# Tuning an antibody against a halobacterial output domain

The target was a Halobacterial output domain-containing protein from Halobacteria, possibly just one domain of it. Its binding site lay mostly on β-strands and mixed hydrophobic side chains with many acidic ones.

Target sequence: MTTDETPVHHGTLPEPTNLRDTLERAGIEHLDVDEERIVVIYQQAILMVTATDGQVTATQELEIELWEAAPHSTASDPESVLTSFTDELAAATGTPR

Starting antibody Fv: VH: EVQLLESGGGLVQPGGSLRLSCAASGFISDTPFTAWVRQAPGKGLEWVSLLLPPINFKYYADSVKGRFTISRDNSKNTLFLQMNRLRVEDTAVYFCVRSTGGISMIFDLWGRGTLVTVSS VL: DIQMTQSPSTLSASVGDRVTMTCRASQTVRRWLAWYQQKPGKAPKLLIYQASNLLSGIPSRFSGSGSGTEFTLTISSLQPDDVATYYCQQDRKYFTFGLGTKVEIK

Predicted starting complex, target first:
Amino acid sequence: MTTDETPVHHGTLPEPTNLRDTLERAGIEHLDVDEERIVVIYQQAILMVTATDGQVTATQELEIELWEAAPHSTASDPESVLTSFTDELAAATGTPR
Amino acid sequence: EVQLLESGGGLVQPGGSLRLSCAASGFISDTPFTAWVRQAPGKGLEWVSLLLPPINFKYYADSVKGRFTISRDNSKNTLFLQMNRLRVEDTAVYFCVRSTGGISMIFDLWGRGTLVTVSS
Amino acid sequence: DIQMTQSPSTLSASVGDRVTMTCRASQTVRRWLAWYQQKPGKAPKLLIYQASNLLSGIPSRFSGSGSGTEFTLTISSLQPDDVATYYCQQDRKYFTFGLGTKVEIK
């Protein structure tokens, strides 16, 4: 059986969070998709970020999925990119503007 | 009253090239997604390429990666698909599609399609 | 890629019948599923998004349901204008379409 599985990372933010505002404060390039999803560009990778307990404007629980790895990258470690993104996002939560 | 108008289809030999164009004939609000979708004769729909214009991100189906290039000319409100090293399997009607926003990554605006025939 | 399987391939029914067709995904797409109608020689037309939301201007006899891997499109009372091929499409990860269900009138 062949399954095209990519890693999915689950993250919990310290507080219910406006994800869009947090990404803007962190300087992380992104594009809104719908009420629950944002496409994020991080370290040249494309991530799909999904709010699983609410909307992107008020969520504490996330799924982060790698859509596209960085082009021509020797960093074929999708878990490392997802972990780095999750840590950076959590650190930016509650940061004064 | 917005319409998408495809052009550039035709008959070409395997290994040849074509450039498809898609022009909008009216004002479209800024949308984050546009794409090419194709349909082989008597077959279903297959996505070909996606452009996320605000971040200039381009993505391709595995079957066309390395051979097709999506692009746009914002001054002319025109989307292009450059198709190189064409194969018989690329024979299809090619639709230009756009998402008008507020809806998931799905396409509520479709062109009429342009036929590409790859035959020796 | 997430594979989409539609059934039946062809459906014949009488005017006024309730018709139901299904779409199955090879892995969960949660609720991110759309339905399109395509008449011969025409471009597809979006009917339903996010499994069950009817697009403005589409007749209320169309409805969608399901989540995860199994989805249904229903036409509550088939009309002659509904003769078409219907495609499902997921947008959980990139975009893939089912092969379609062709609806005919007996």

Every structure here, and every gain, loss or tie, was computed rather than measured. Numbering runs sequentially along each chain. Antibody residues are labelled heavy or light, and all others belong to the target. Each mutant was built on and compared with the current lead, initially the starting antibody.

## Mutant 1

The replacements were heavy Phe57Ser and light Asp91Arg, Lys93Leu and Tyr94Ser. Heavy Phe57 had rested on Ile46, light Asp91 and Lys93 had formed salt bridges with target Arg37 and Glu65, and light Tyr94 had contacted Trp67.

Computed binding went down sharply, and no reliable pose emerged. Placing arginine opposite Arg37 probably added repulsion to the loss of several contacts.

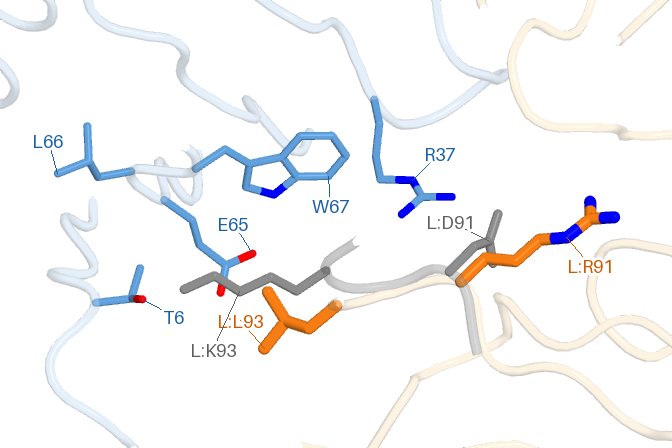
Light Lys93Leu and Asp91Arg with target Arg37 and Glu65, showing old side chains in gray, new in orange and target residues in blue. Each close-up shows one of several predicted models, with close polar atoms joined by dashes; the text follows the consensus of the predictions, so the two can differ.

## Mutant 2

Heavy Pro32Leu accompanied light Trp32Tyr, Arg92Lys and Tyr94Phe. The proline had touched Leu31, the tryptophan Arg37 and Thr50, the arginine Glu65, and the tyrosine Trp67.

This mutant scored above the start and became the current lead. Light Tyr32 added a hydrogen bond to Glu36, and light Lys92 paired with both Glu63 and Glu65. These gains may have outweighed heavy Leu32 losing contact and light Phe94 keeping only the packing against Trp67, without the backbone hydrogen bond.

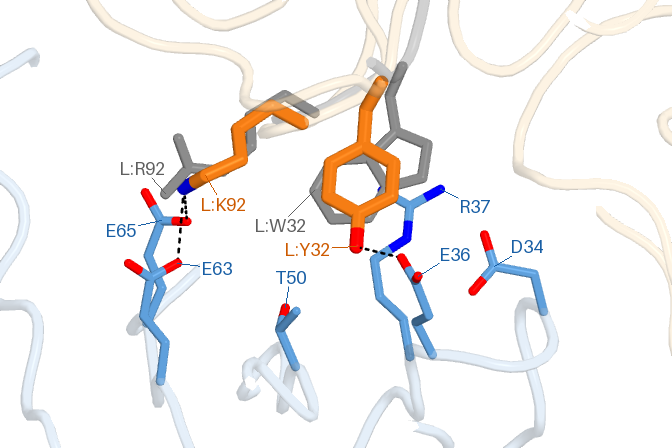
Light Trp32Tyr and Arg92Lys with target Glu36, Arg37, Glu63 and Glu65.

## Mutant 3

Heavy Thr31Pro altered a residue that grazed Leu31, while light Tyr32Ser removed the ring contacting Glu36, Arg37 and Thr50.

Computed binding went down. Neither new residue held a contact, the antibody shifted, and bonds to Glu36 and Thr6 disappeared elsewhere. Serine was probably too small to stand in for the ring.

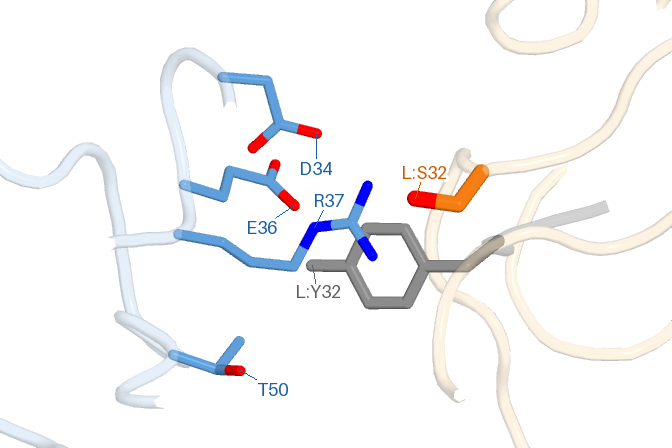
Light Tyr32Ser with target Glu36, Arg37 and Thr50.

## Mutant 4

Heavy Ile55Trp enlarged a residue lying against Glu29 and Ile41, and light Lys92Arg changed the partner of Glu63 and Glu65.

The pair scored below the current lead. Arginine kept both salt bridges and tryptophan reached more of the target, but heavy Leu52 lost Leu31 and heavy Phe57 lost Glu68. The bulky ring may have disturbed its neighbors.

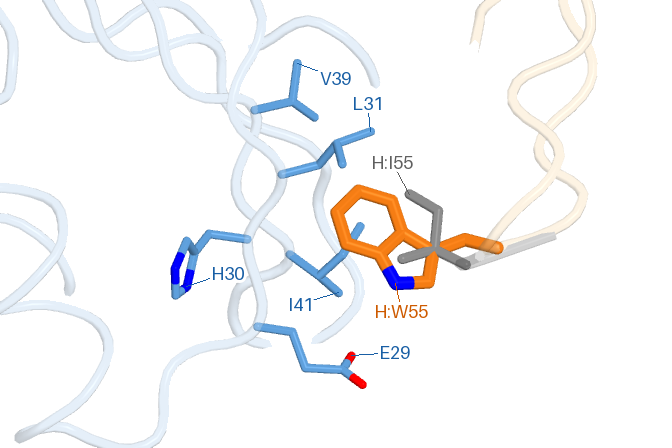
Heavy Ile55Trp with target Glu29, Leu31, Val39 and Ile41.

## Mutant 5

Heavy Ile55Val and Ile103Val shortened residues near target Ile41 and Val33, respectively. Light Tyr32Val removed the ring on Arg37, and light Lys93Thr replaced the partner of Thr6 and Glu65.

The result scored far below the current lead and could not be placed reliably. Shrinking four side chains together likely removed too much contact surface.

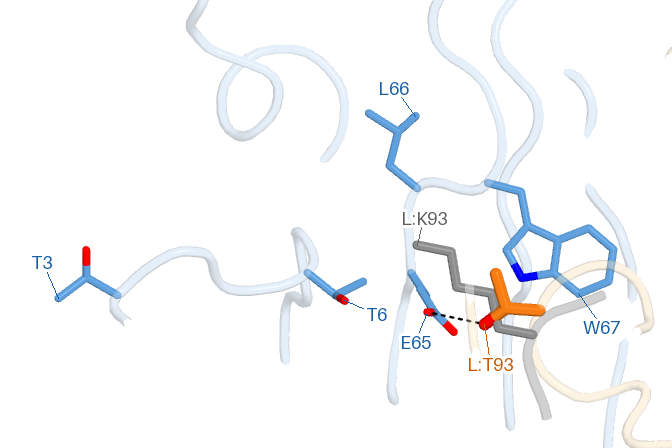
Light Lys93Thr with target Thr6, Glu65 and Trp67.

## Mutant 6

Light Tyr32Phe removed the hydroxyl bonded to Glu36, and light Lys93Asn replaced the lysine contacting Thr6 and Glu65.

Computed binding held about level, and neither replacement was kept. Phenylalanine packed against Glu36, Arg37 and Thr50, while asparagine retained the Thr6 hydrogen bond. The hydroxyl and this salt bridge to Glu65 both seemed dispensable.

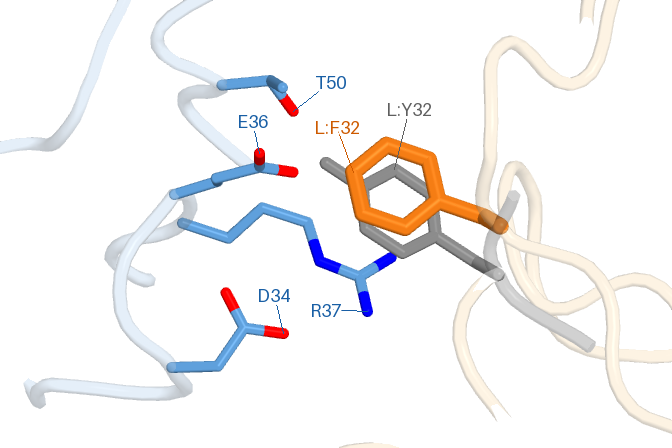
Light Tyr32Phe with target Glu36, Arg37 and Thr50.

## Mutant 7

Light Asp91Trp and Lys92Val replaced the charged partners of target Arg37 and of target Glu63 and Glu65, respectively.

Computed binding dropped steeply, leaving no dependable pose. Hydrophobic side chains cannot form salt bridges, so these target charges presumably lost important partners.

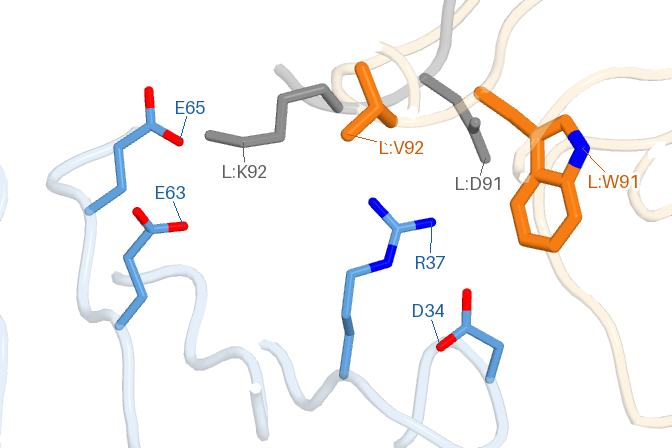
Light Lys92Val and Asp91Trp with target Arg37, Glu63 and Glu65.

## Mutant 8

Heavy Phe33Leu changed a residue resting on Val33, while light Tyr32Phe again removed the hydroxyl bonded to Glu36.

The mutant roughly tied with the current lead, which stayed in place. Leucine made no lasting contact, but light Phe32 still covered Arg37 and Thr50, suggesting that the ring mattered more there than the hydroxyl.

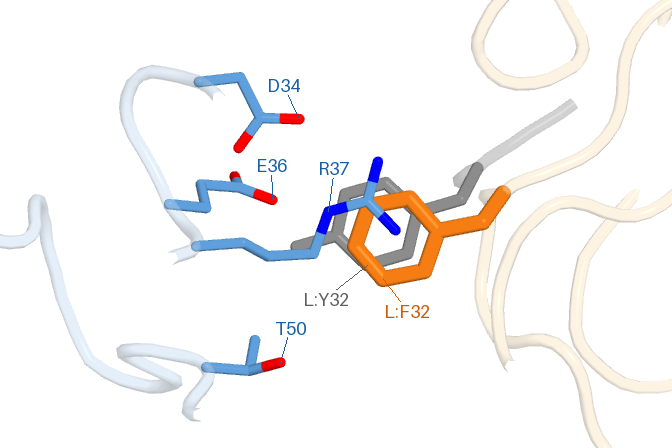
Light Tyr32Phe with target Asp34, Glu36, Arg37 and Thr50.

## Mutant 9

Heavy Pro54Ile, Phe57Leu and Ile103Leu joined light Arg30Asn. The proline and isoleucine had only brushed the target, whereas heavy Phe57 had lain against Ile46 and Glu68, and light Arg30 had paired with Glu63.

This combination scored below the current lead. Heavy Ile54 packed against Leu31, but heavy Leu57 scarcely reached Ile46, and Glu63 lost its salt bridges to both light Arg30 and light Lys92. Those losses plausibly dominated.

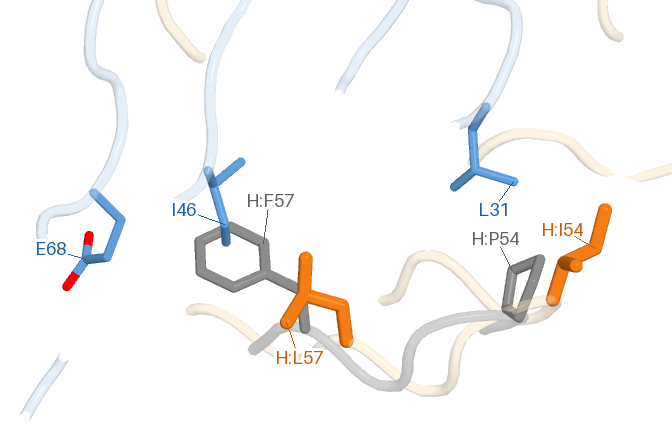
Heavy Phe57Leu and Pro54Ile with target Leu31, Ile46 and Glu68.

## Mutant 10

Heavy Ile55His, Phe57Tyr and Ser104Thr came with light Arg30Leu. The isoleucine had contacted Glu29 and Ile41, the phenylalanine Ile46 and Glu68, and the arginine Glu63, while the serine had skimmed the surface.

Computed binding fell. Histidine hydrogen-bonded to Glu29, tyrosine moved onto Ile41, threonine stayed marginal and leucine offered Glu63 no charge. The new bond apparently could not offset the altered packing and lost salt bridge.

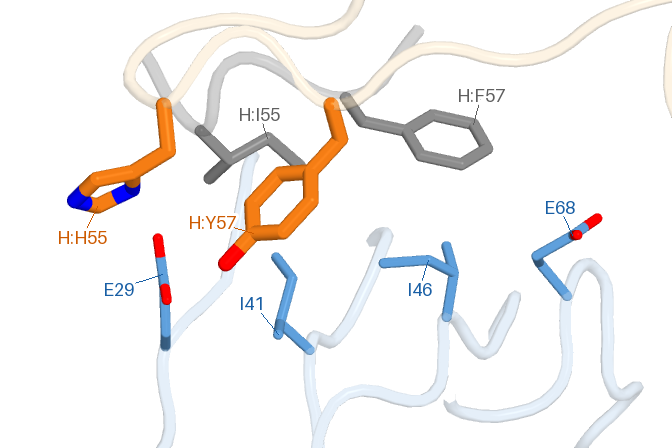
Heavy Phe57Tyr and Ile55His with target Glu29, Ile41, Ile46 and Glu68.

## Mutant 11

Heavy Leu52His, Pro54Glu and Phe57Asn put polar groups where nonpolar ones had met target Leu31 and Ile46. Light Lys93Val replaced the partner of Thr6 and Glu65.

The mutant scored far below the current lead, with no trustworthy pose. Burying polar groups against a hydrophobic patch is costly, which may explain the drop.

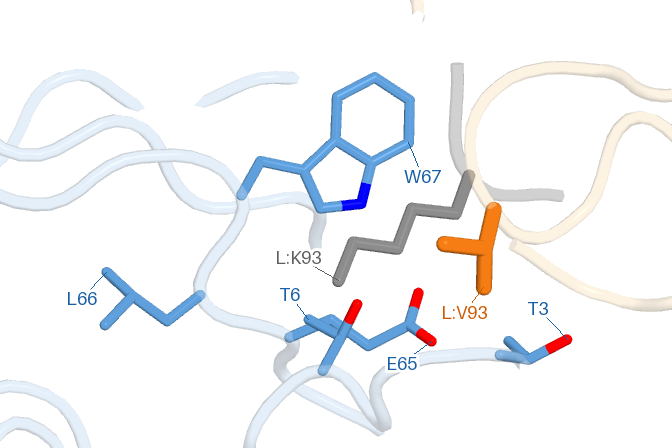
Light Lys93Val with target Thr6, Glu65 and Trp67.

## Mutant 12

Heavy Pro54Val, Phe57Arg and Met105Lys were combined with light Tyr32Arg. In that order, the old residues had sat by target Leu31, Ile46, Trp67 and Arg37.

Computed binding went far down, and the pose moved. The arginines formed salt bridges with Glu68, Asp34 and Glu36, but light Arg32 also lay close to the positive Arg37, and heavy Lys105 lost Trp67. Repulsion and lost packing likely outweighed the new charge pairs.

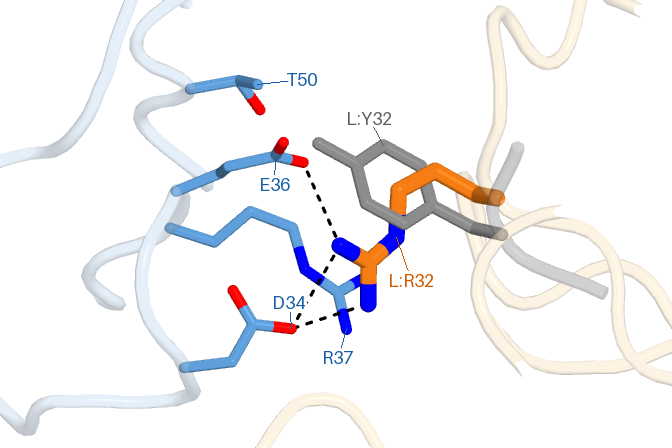
Light Tyr32Arg with target Asp34, Glu36 and Arg37.

## Mutant 13

Heavy Gly102His and Ser104Arg enlarged two residues that had only grazed the target around Val33.

Computed binding was essentially unchanged, and the current lead stood. Heavy Arg104 hydrogen-bonded to the backbones of Asp32 and Val33, while histidine remained peripheral. The contacts did not explain why these bonds brought no gain.

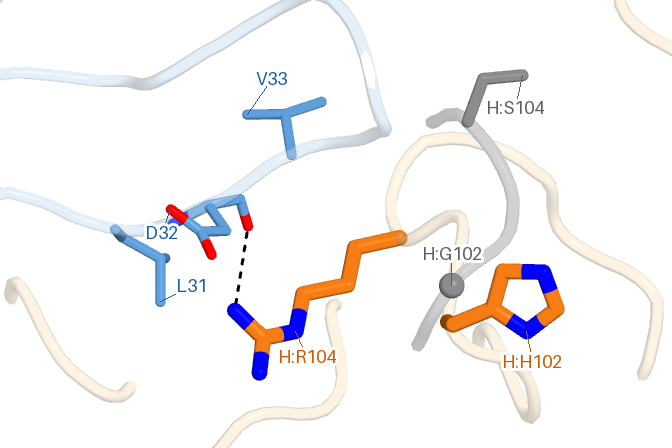
Heavy Ser104Arg and Gly102His with target Asp32 and Val33, the old binder overlaid on the new pose.

## Mutant 14

Heavy Phe33Asp accompanied light Arg31Glu, Tyr32Arg and Phe94Tyr. The old residues' target partners had included Val33, Glu36, Arg37 and Trp67, respectively.

This set scored far below the current lead and gave no reliable pose. Glutamate facing Glu36 and arginine facing Arg37 probably created repulsion.

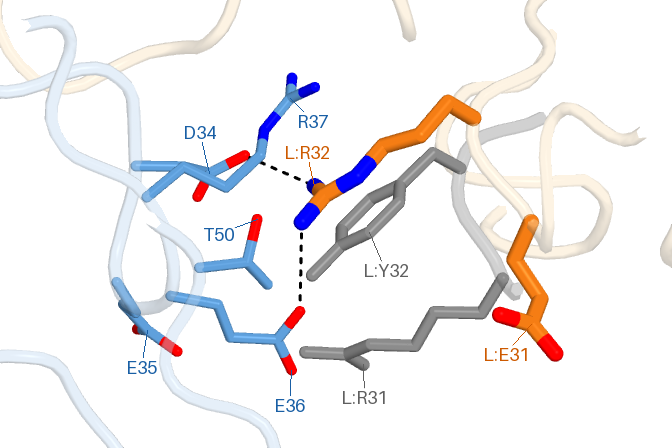
Light Tyr32Arg and Arg31Glu with target Asp34, Glu36 and Arg37.

## Mutant 15

Heavy Ser104Gly joined light Arg30Tyr, Arg31Lys and Tyr32Phe. The serine had made only glancing contacts, the arginines had paired with Glu63 and Glu36, and the tyrosine had touched Glu36, Arg37 and Thr50.

Computed binding went up, making this the current lead. Light Tyr30 lay against Thr52 and hydrogen-bonded to Glu63, light Lys31 kept the Glu36 salt bridge, and light Phe32 preserved the ring packing. Adding packing while still engaging Glu63 may have helped, although no replacement was tested alone.

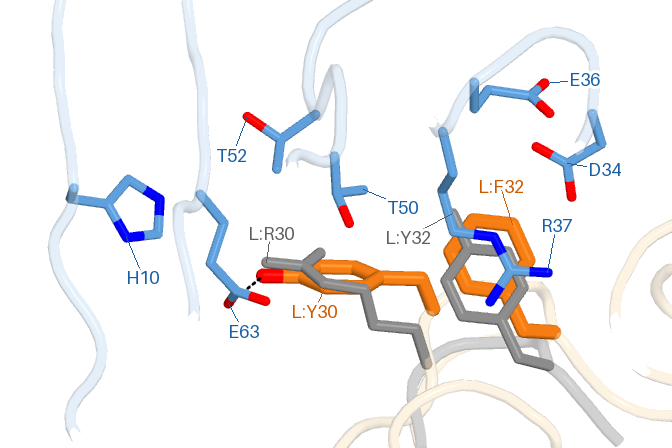
Light Tyr32Phe and Arg30Tyr with target Arg37, Thr50, Thr52 and Glu63.

## Mutant 16

Heavy Thr34Glu changed a residue without stable target contact, and light Lys93Asn removed a salt bridge to Glu65.

The mutant scored above the current lead and replaced it. Asparagine hydrogen-bonded to Thr6. The glutamate made no lasting contact, yet heavy Phe33 regained Val33 and heavy Leu52 regained Leu31. Since mutant 6 carried the same asparagine without benefit, an indirect effect of the glutamate or the changed background may have contributed.

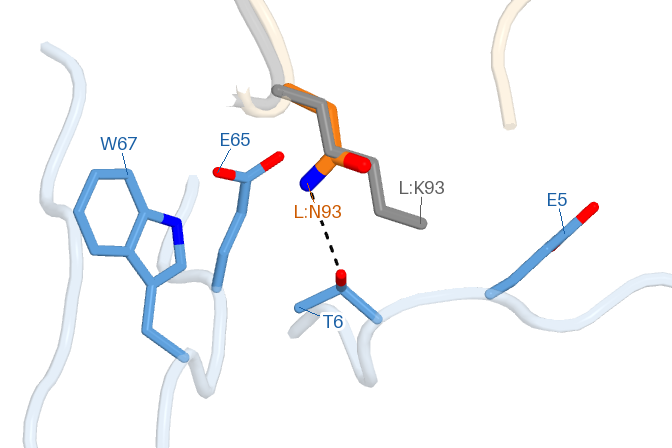
Light Lys93Asn with target Thr6, Glu65 and Trp67.

## Mutant 17

Light Lys31Arg and Asp91Tyr changed the salt-bridge partners of target Glu36 and Arg37.

Computed binding went down. Both bridges vanished, although light Tyr91 kept a backbone hydrogen bond to Arg37. Earlier leads had tolerated light Arg31, so losing the aspartate's charge was the likelier cause.

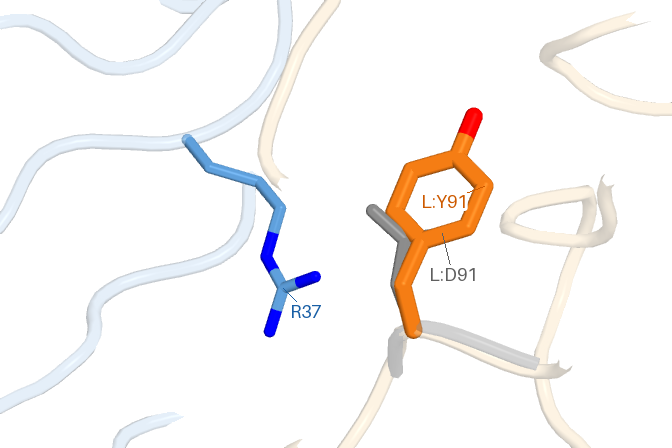
Light Asp91Tyr with target Arg37.

## The resulting antibody and its lessons

Mutant 16 was best overall and scored far above the start. It carried heavy Pro32Leu, Thr34Glu and Ser104Gly, plus light Arg30Tyr, Arg31Lys, Trp32Phe, Arg92Lys, Lys93Asn and Tyr94Phe.

Final sequence: VH: EVQLLESGGGLVQPGGSLRLSCAASGFISDTLFEAWVRQAPGKGLEWVSLLLPPINFKYYADSVKGRFTISRDNSKNTLFLQMNRLRVEDTAVYFCVRSTGGIGMIFDLWGRGTLVTVSS VL: DIQMTQSPSTLSASVGDRVTMTCRASQTVYKFLAWYQQKPGKAPKLLIYQASNLLSGIPSRFSGSGSGTEFTLTISSLQPDDVATYYCQQDKNFFTFGLGTKVEIK

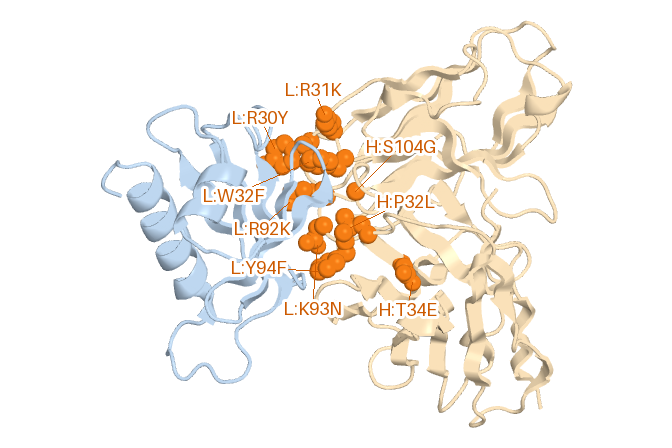
The final complex, with the target pale blue, the antibody pale orange and changed side chains as orange spheres.

In the light chain, the predictions favored matched charges: light Asp91 against Arg37, light Lys92 against Glu63 and Glu65, and light Lys31 against Glu36. They also favored an aromatic ring at light position 32, over Arg37 and Thr50. The best combination placed light Tyr30 by Thr52 and Glu63, light Asn93 by Thr6, and light Phe94 on Trp67.

In the heavy chain, they favored nonpolar side chains at positions 52, 54, 55, 57 and 105, covering target Leu31, Val39, Ile41, Ile46 and Trp67.

Although replacements always came in groups, the predictions argued against putting charges on that hydrophobic patch, facing Glu36 or Arg37 with a like charge, and giving up light Asp91, heavy Phe57 or the ring at light position 32. Extra contacts alone did not ensure better computed binding.